Student: The target is nitrate reductase from Alphaproteobacteria: MKNLFARRAAPGRAAEVKAWVIQHLALTDDDLVTVAELACHEPGCPPVETVVTVHGSDGSRRTWCVHRALADIDEGDVTTALSGD

The starting minibinder is: PNYYVWFKKDGKEYERDSDSVEELIKYAKSYGFTVRRIVDYDPDVVLILYNPKGSHSDVAQIIRR

Computed backbone of the complex, before any changes:
Amino acid sequence: MKNLFARRAAPGRAAEVKAWVIQHLALTDDDLVTVAELACHEPGCPPVETVVTVHGSDGSRRTWCVHRALADIDEGDVTTALSGD
Amino acid sequence: PNYYVWFKKDGKEYERDSDSVEELIKYAKSYGFTVRRIVDYDPDVVLILYNPKGSHSDVAQIIRR
Repeated sequence: MKNLFARRAAPGRAAEVKAWVIQHLALTDDDLVTVAELACHEPGCPPVETVVTVHGSDGSRRTWCVHRALADIDEGDVTTALSGD
Repeated sequence: PNYYVWFKKDGKEYERDSDSVEELIKYAKSYGFTVRRIVDYDPDVVLILYNPKGSHSDVAQIIRR
């Protein structure tokens, strides 16, 4: 269920980040973007980061790490991450 | 199946479908991934596991189809 209509309250930060990824990579509604915030406990790792993954309809899978909490990500952070590995 | 898991390990990609999230967790754990809870909300993501020996972008994702 796309928006889980019982949750029609407000789009989350994940939805905003997904929209930026879709726009930047020119994805279609056959592709799936997932966004998840992780706490990192490893040395040298930021205390929180956001992982973005594109599940392509062609079976491809691509993933990026944004070294920011999901609440703090802006469009520039997304475009910078997608331009690198 | 209602769910799948996807991850990379040693340059290979793995994916498995199942109706059991527990089965998918065990599958990813057999490759060395460890459960991490999602801190923020994404309705399409059930669970993320990470590889403690890999880079911080080495994750296994369990996705609701």

All structures and outcomes here are model predictions rather than experimental findings.

The binder's loop residue His56 rests against target Cys45, Glu49 and Cys65. Is His56 to Tyr a help, a hindrance, or neither?

Tutor: Neither, really, in the prediction. Tyrosine trades target Cys45 for His67, apparently an even exchange. The starting design stays the reference, the best so far, on which each step builds.

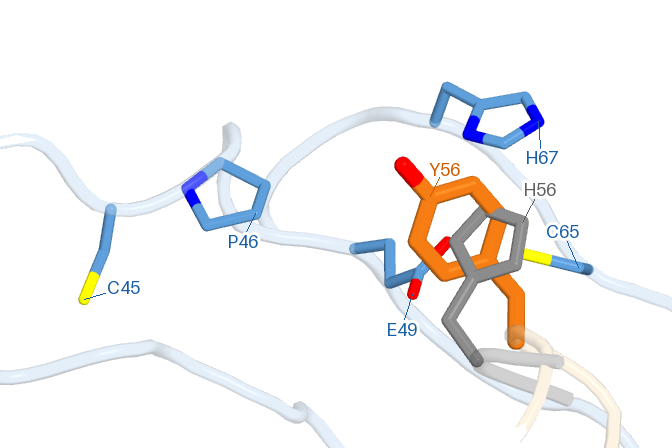
His56 to Tyr, old side chain gray and new orange, with target Cys45, Glu49, Cys65 and His67 in blue. Here and below, any dashes link polar atoms that lie close in one sampled model; only those that persist from model to model count as bonds in the text.

Student: In the binder's loops, Val45 touches target Thr34 and Ser55 has no stable partner. True or false: Val45 to Ile with Ser55 to Arg strengthens binding.

Tutor: True, predicted binding improves, making this the reference. Ile45 keeps that contact and Arg55 finds none, but the binder shifts, and its Tyr41 reaches target Leu70 and the Glu37 backbone. Isoleucine's extra bulk may help reseat the loop.

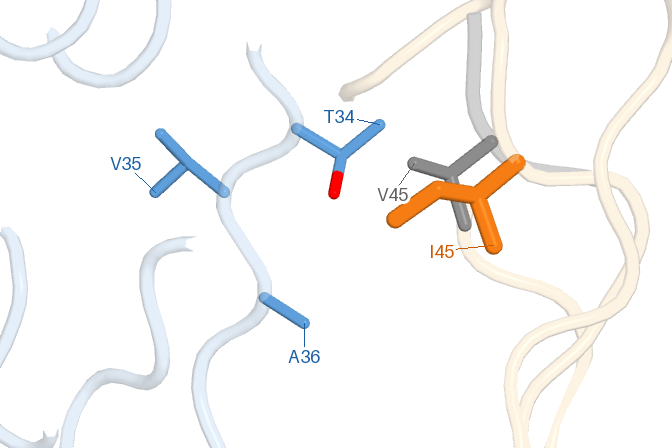
Val45 to Ile, beside target Thr34, Val35 and Ala36.

Student: Binder strand residue Lys8 grazes target Thr63; in the loops, Asp40 is unengaged and Val59 meets target Leu38. Is binding enhanced by Lys8 to Arg, Asp40 to Pro and Val59 to Ile?

Tutor: Yes, enhanced, as modelled, and all three are kept. Arg8 hydrogen-bonds to the target's Arg61 backbone, Ile59 adds target Val51, and Pro40 stays unengaged. Longer reach at 8 and 59 plausibly helps, though neither is isolated.

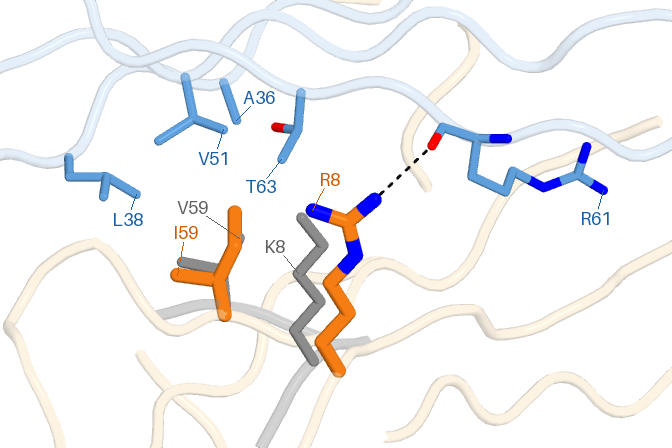
Val59 to Ile and Lys8 to Arg, with target Leu38, Val51, Arg61 and Thr63.

Student: Binder strand residue Glu13 only brushes target Arg61. Does the Glu13 to Asp variant hold on more tightly?

Tutor: Seemingly yes, by prediction, and it becomes the reference. Aspartate's contact is just as marginal, leaving the gain unexplained.

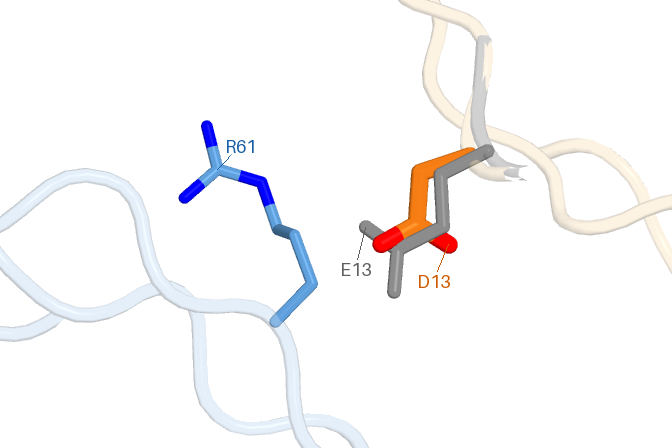
Glu13 to Asp, near target Arg61.

Student: Binder strand residue Tyr4 leans on and hydrogen-bonds to target His55. Loop residue Asp42 salt-bridges target Lys18 and bonds to the Val35 backbone. Your verdict on Tyr4 to Asn with Asp42 to Trp?

Tutor: A large predicted hindrance. Asn4 merely skims target Arg61, and Trp42 finds no partner. Losing both sets of polar contacts probably explains it.

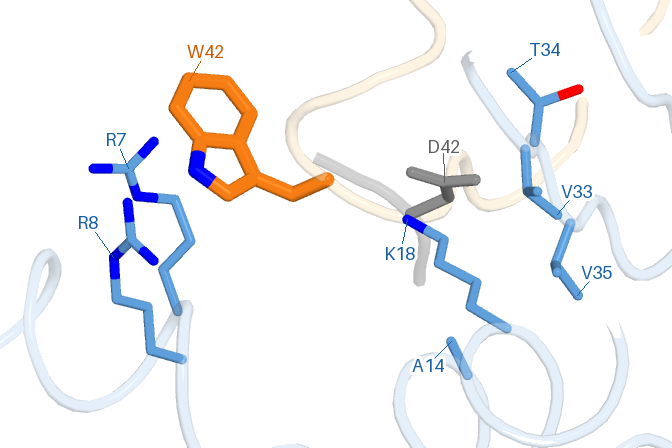
Asp42 to Trp, with target Lys18, Thr34 and Val35.

Student: Binder strand residue Arg36 grazes target His41, while loop residue Gly54 makes no lasting contact. True or false: Arg36 to Tyr with Gly54 to Glu strengthens binding.

Tutor: True, computed binding improves, and both enter the reference. Tyr36 hydrogen-bonds to the target's Ala39 backbone, while Glu54 stays free. Binder Val39 and Tyr41 settle onto target Ala36, suggesting a snugger fit along this stretch.

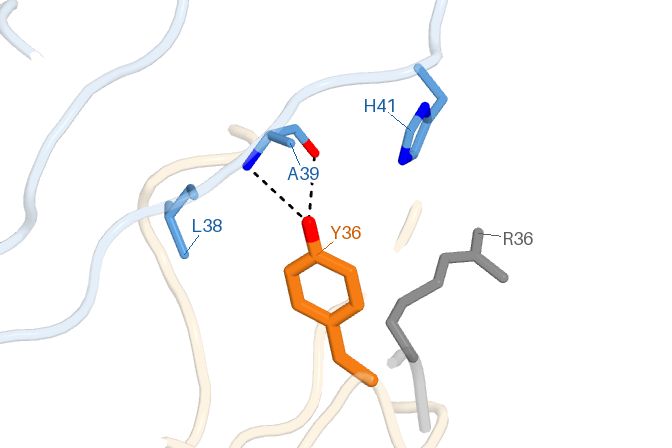
Arg36 to Tyr, beside target Leu38, Ala39 and His41.

Student: Binder loop residue Tyr41 nestles among target Ala9, Val35, Ala36 and Leu70, bonding to the Glu37 backbone. Asp44 engages target Lys18 and Leu32; Ile59 covers target Leu38 and Val51. Is binding enhanced by Tyr41 to Asp, Asp44 to Pro and Ile59 to Val?

Tutor: No, greatly diminished in the model. The binder shifts, Asp41 loses its hold, Pro44 keeps only target Leu32, and Val59 only target Leu38. Lost packing and charge pairing probably add up.

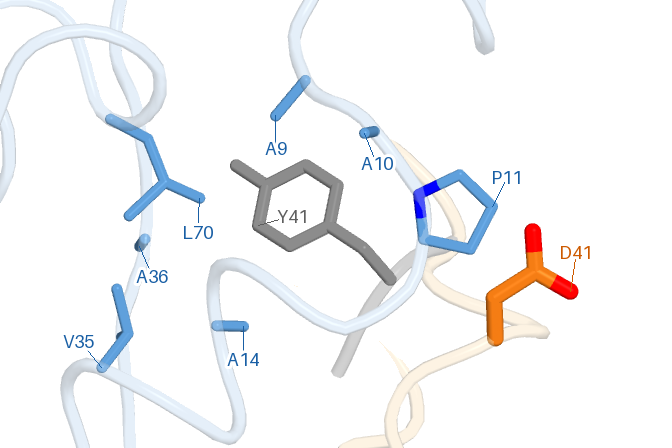
Tyr41 to Asp, with target Ala9, Val35, Ala36 and Leu70.

Student: Binder Tyr41 and Asp42 hold that nonpolar patch and target Lys18, respectively; loop residue Ser57 touches target Cys65. Do Tyr41 to His, Asp42 to Ser and Ser57 to Ile tighten the grip?

Tutor: Seemingly not; the predicted grip loosens sharply. The binder moves, and its His41 and Ser42 disengage. Ile57 reaches target Leu38, Cys40 and Glu49, apparently without compensating.

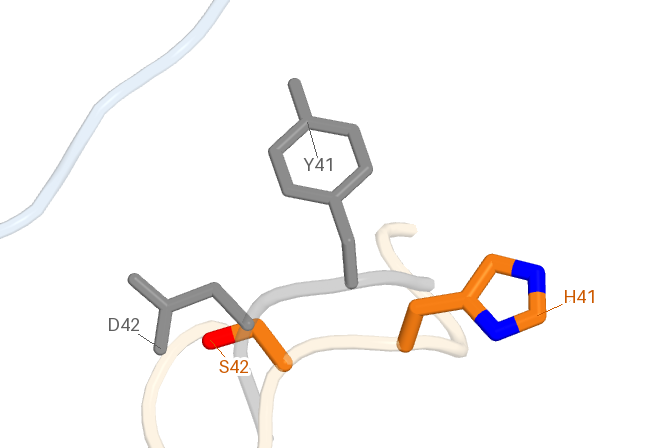
Tyr41 to His and Asp42 to Ser, with the old binder overlaid on the new pose.

Student: Binder strand residue Glu15 salt-bridges target Arg61, and Tyr41 fills its patch. Would Glu15 to Ala with Tyr41 to Leu help or hinder?

Tutor: Hinder greatly, the model says. Alanine cannot pair with arginine, and leucine touches only target Glu37 and Leu70, without the hydrogen bond. Either loss could be responsible.

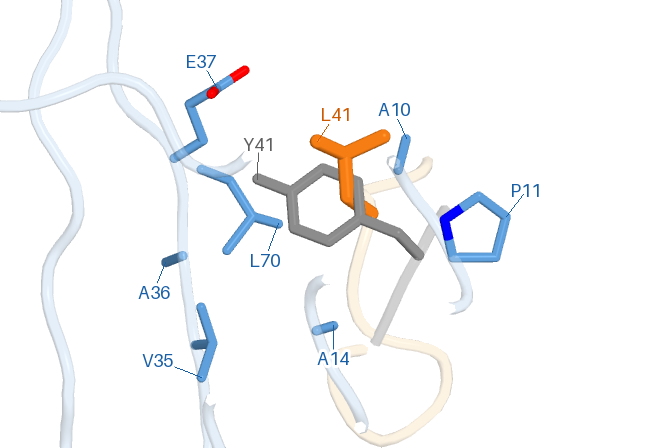
Tyr41 to Leu, with target Val35, Ala36, Glu37 and Leu70.

Student: Binder Arg8 bonds to the target's Arg61 backbone. True or false: Arg8 to Phe strengthens binding.

Tutor: False; predicted binding gets weaker. Phenylalanine makes no lasting contact, probably because its ring lacks a hydrogen-bond donor.

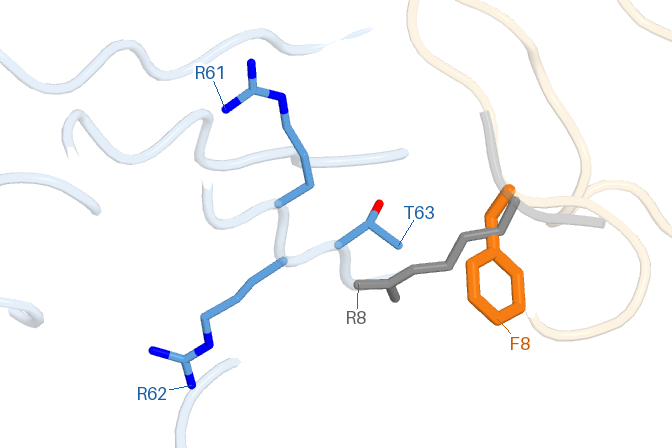
Arg8 to Phe, near target Arg61, Arg62 and Thr63.

Student: Binder Ile45 lies against target Thr34, and loop residue Pro52 has no partner. Is binding enhanced by Ile45 to Val with Pro52 to Glu?

Tutor: No, diminished, as computed. Val45 keeps its contact and Glu52 has none. Binder Arg55 gains a salt bridge to target Glu42, but binder Tyr36 and Val39 lose their contacts, perhaps reflecting poorer seating.

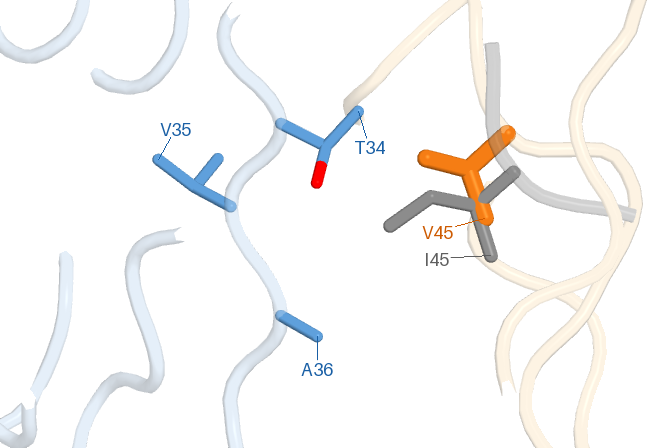
Ile45 to Val, beside target Thr34, Val35 and Ala36.

Student: Binder strand residue Trp6 spans target Thr53, Arg61 and Thr63, Glu15 pairs with that arginine, and Ile45 meets target Thr34. With Trp6 to Gln, Glu15 to Tyr and Ile45 to Gln, is the hold tighter?

Tutor: Seemingly not; the modelled hold is far looser. The binder repositions, with Gln6 bonding to target His55, Gln45 to the target's Val35 backbone, and Tyr15 unengaged. These bonds apparently cannot replace a broad ring and a salt bridge.

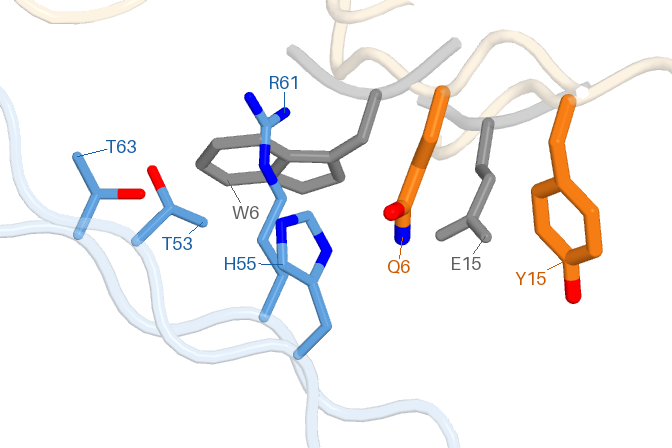
Trp6 to Gln and Glu15 to Tyr, with target Thr53, His55, Arg61 and Thr63.

Student: Binder strand residue Gln61 hydrogen-bonds to target Thr34 and Thr53, while Tyr41 and Ile45 sit as before. Your verdict on Tyr41 to Asp, Ile45 to Val and Gln61 to Asn?

Tutor: A major hindrance, by prediction. In a shifted pose, Asp41 only brushes target Ala14 and Leu70, while Val45 and the shorter Asn61 retain just target Thr34. Putting charge against a nonpolar patch likely contributes.

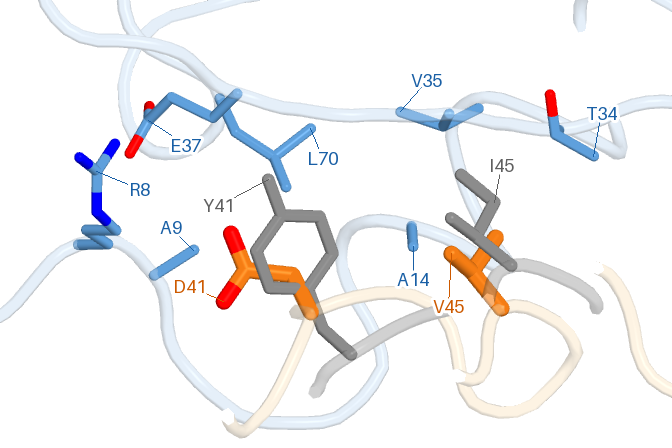
Tyr41 to Asp and Ile45 to Val, with target Ala14, Thr34 and Leu70.

Student: Binder loop residue Val39 touches target Ala36. True or false: Val39 to Leu strengthens binding.

Tutor: False; binding is expected to weaken. Leucine keeps the contact, but binder Tyr41 loses that alanine and Tyr36 its hydrogen bond, suggesting crowding.

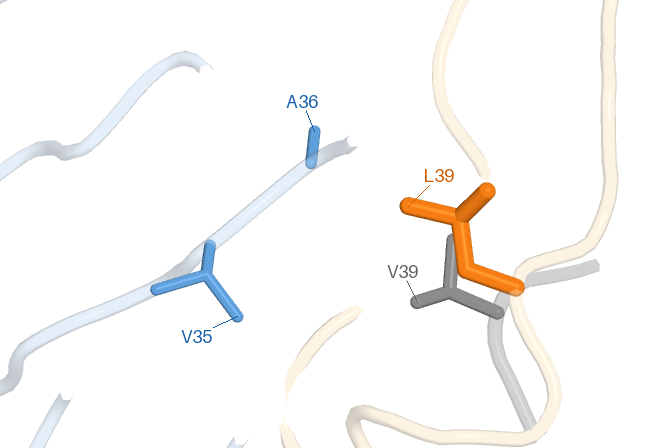
Val39 to Leu, beside target Val35 and Ala36.

Student: Binder Ile59 sits on target Leu38 and Val51. Is binding enhanced by Ile59 to Tyr?

Tutor: No, diminished in the prediction. Tyrosine keeps both and bonds to target Thr53, yet binder Tyr36, Val39 and Tyr41 lose contacts. Its bulk may disturb the fit elsewhere.

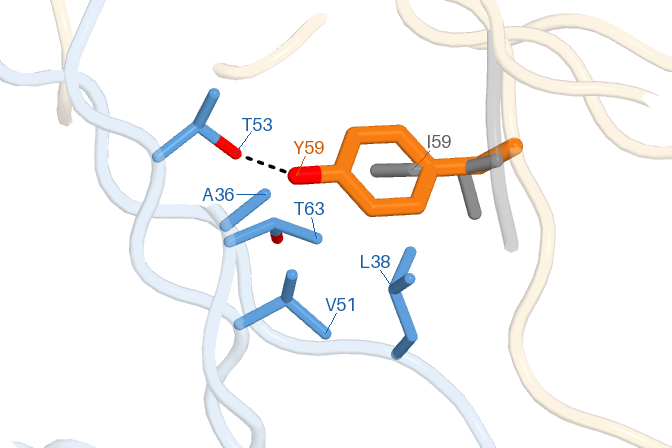
Ile59 to Tyr, with target Leu38, Val51 and Thr53.

Student: Binder Ser57 rests on target Cys65. Does the Ser57 to Phe variant hold on more tightly?

Tutor: Seemingly not; its computed grip loosens greatly. The ring adds target Val51, but the binder shifts and its Trp6, Val39 and Tyr41 lose packing. There is probably too little room.

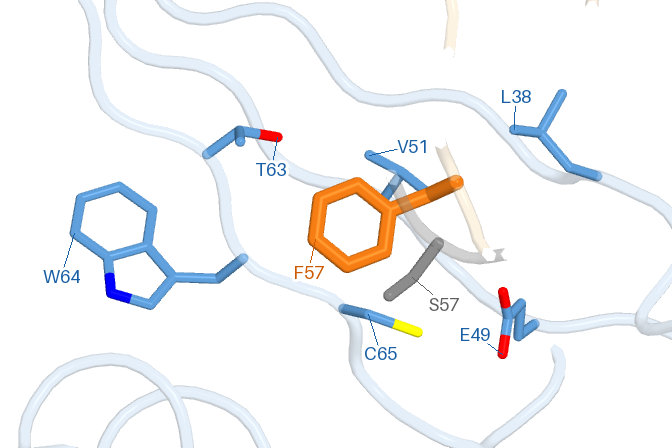
Ser57 to Phe, with target Val51 and Cys65.

Student: Binder loop residue Asp44 salt-bridges target Lys18 and touches Leu32. Is Asp44 to Pro alone a help, a hindrance, or neither?

Tutor: A severe predicted hindrance. Proline keeps target Leu32 but forfeits the bridge, and binder Tyr41 loses several contacts. Both lost charge and a constrained backbone could matter.

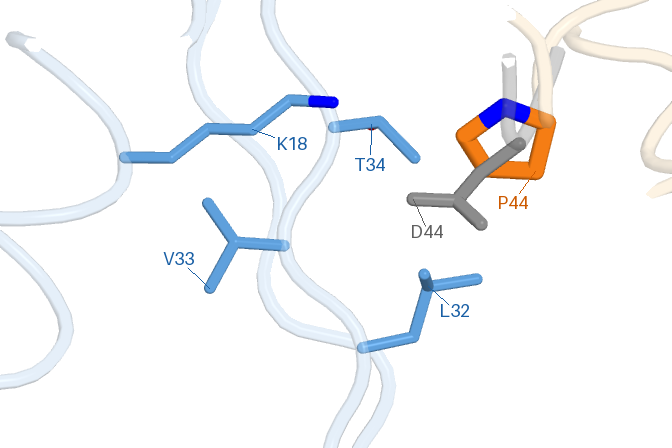
Asp44 to Pro, near target Lys18 and Leu32.

Student: Binder Glu15 pairs with target Arg61, and binder Gln61 links target Thr34 and Thr53. True or false: Glu15 to Asp with Gln61 to Arg strengthens binding.

Tutor: False; modelled binding gets much weaker. Asp15 loses the bridge, presumably falling short, while the new arginine bonds to target Thr53 and Thr63, abandoning Thr34. Their effects cannot be separated.

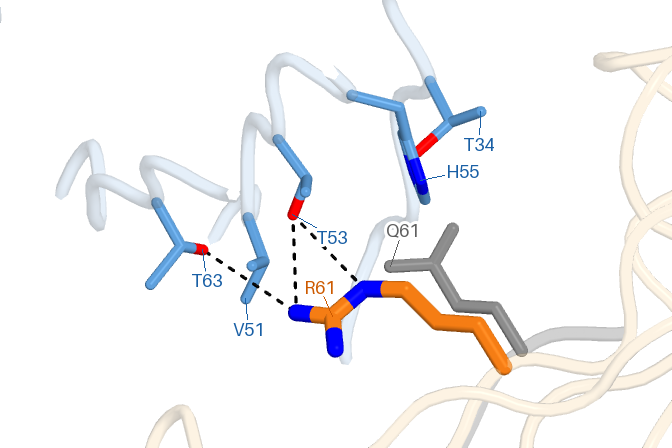
Binder Gln61 to Arg, with target Thr34, Thr53 and Thr63.

Student: Which design comes out best?

Tutor: The one carrying Lys8 to Arg, Glu13 to Asp, Arg36 to Tyr, Asp40 to Pro, Val45 to Ile, Gly54 to Glu, Ser55 to Arg and Val59 to Ile. It is predicted to be far better than the start, with a confidently modelled interface: PNYYVWFRKDGKDYERDSDSVEELIKYAKSYGFTVYRIVPYDPDIVLILYNPKERHSDIAQIIRR

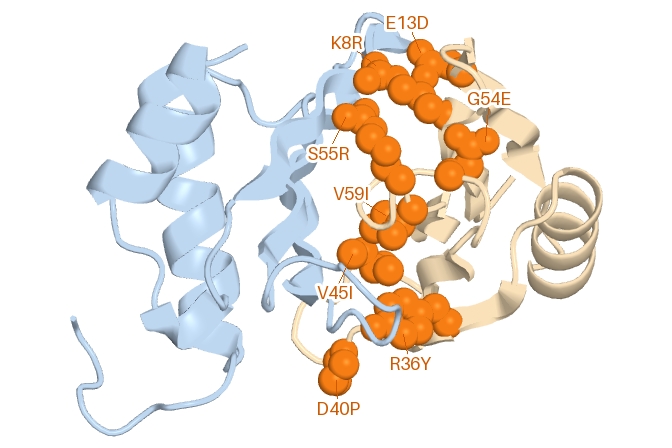
The final complex, target pale blue and binder pale orange, with changed side chains as orange spheres.

Student: What does this target want from a binder?

Tutor: The predictions favor a binder loop with tyrosine at 41 for packing and backbone bonding, and aspartates at 42 and 44 for target Lys18. On the binder's strands, they favor aromatic Tyr4 and Trp6, hydrogen-bonding Arg8, Tyr36 and Gln61, and Glu15 to reach target Arg61, though much of this evidence comes from combined mutations.

Nonpolar contacts fare best with carefully sized side chains: valine at 39, isoleucine at 45 and 59. The predictions discourage removing the acidic partners or putting large rings at 57 and 59, where new contacts come at the expense of others across the interface.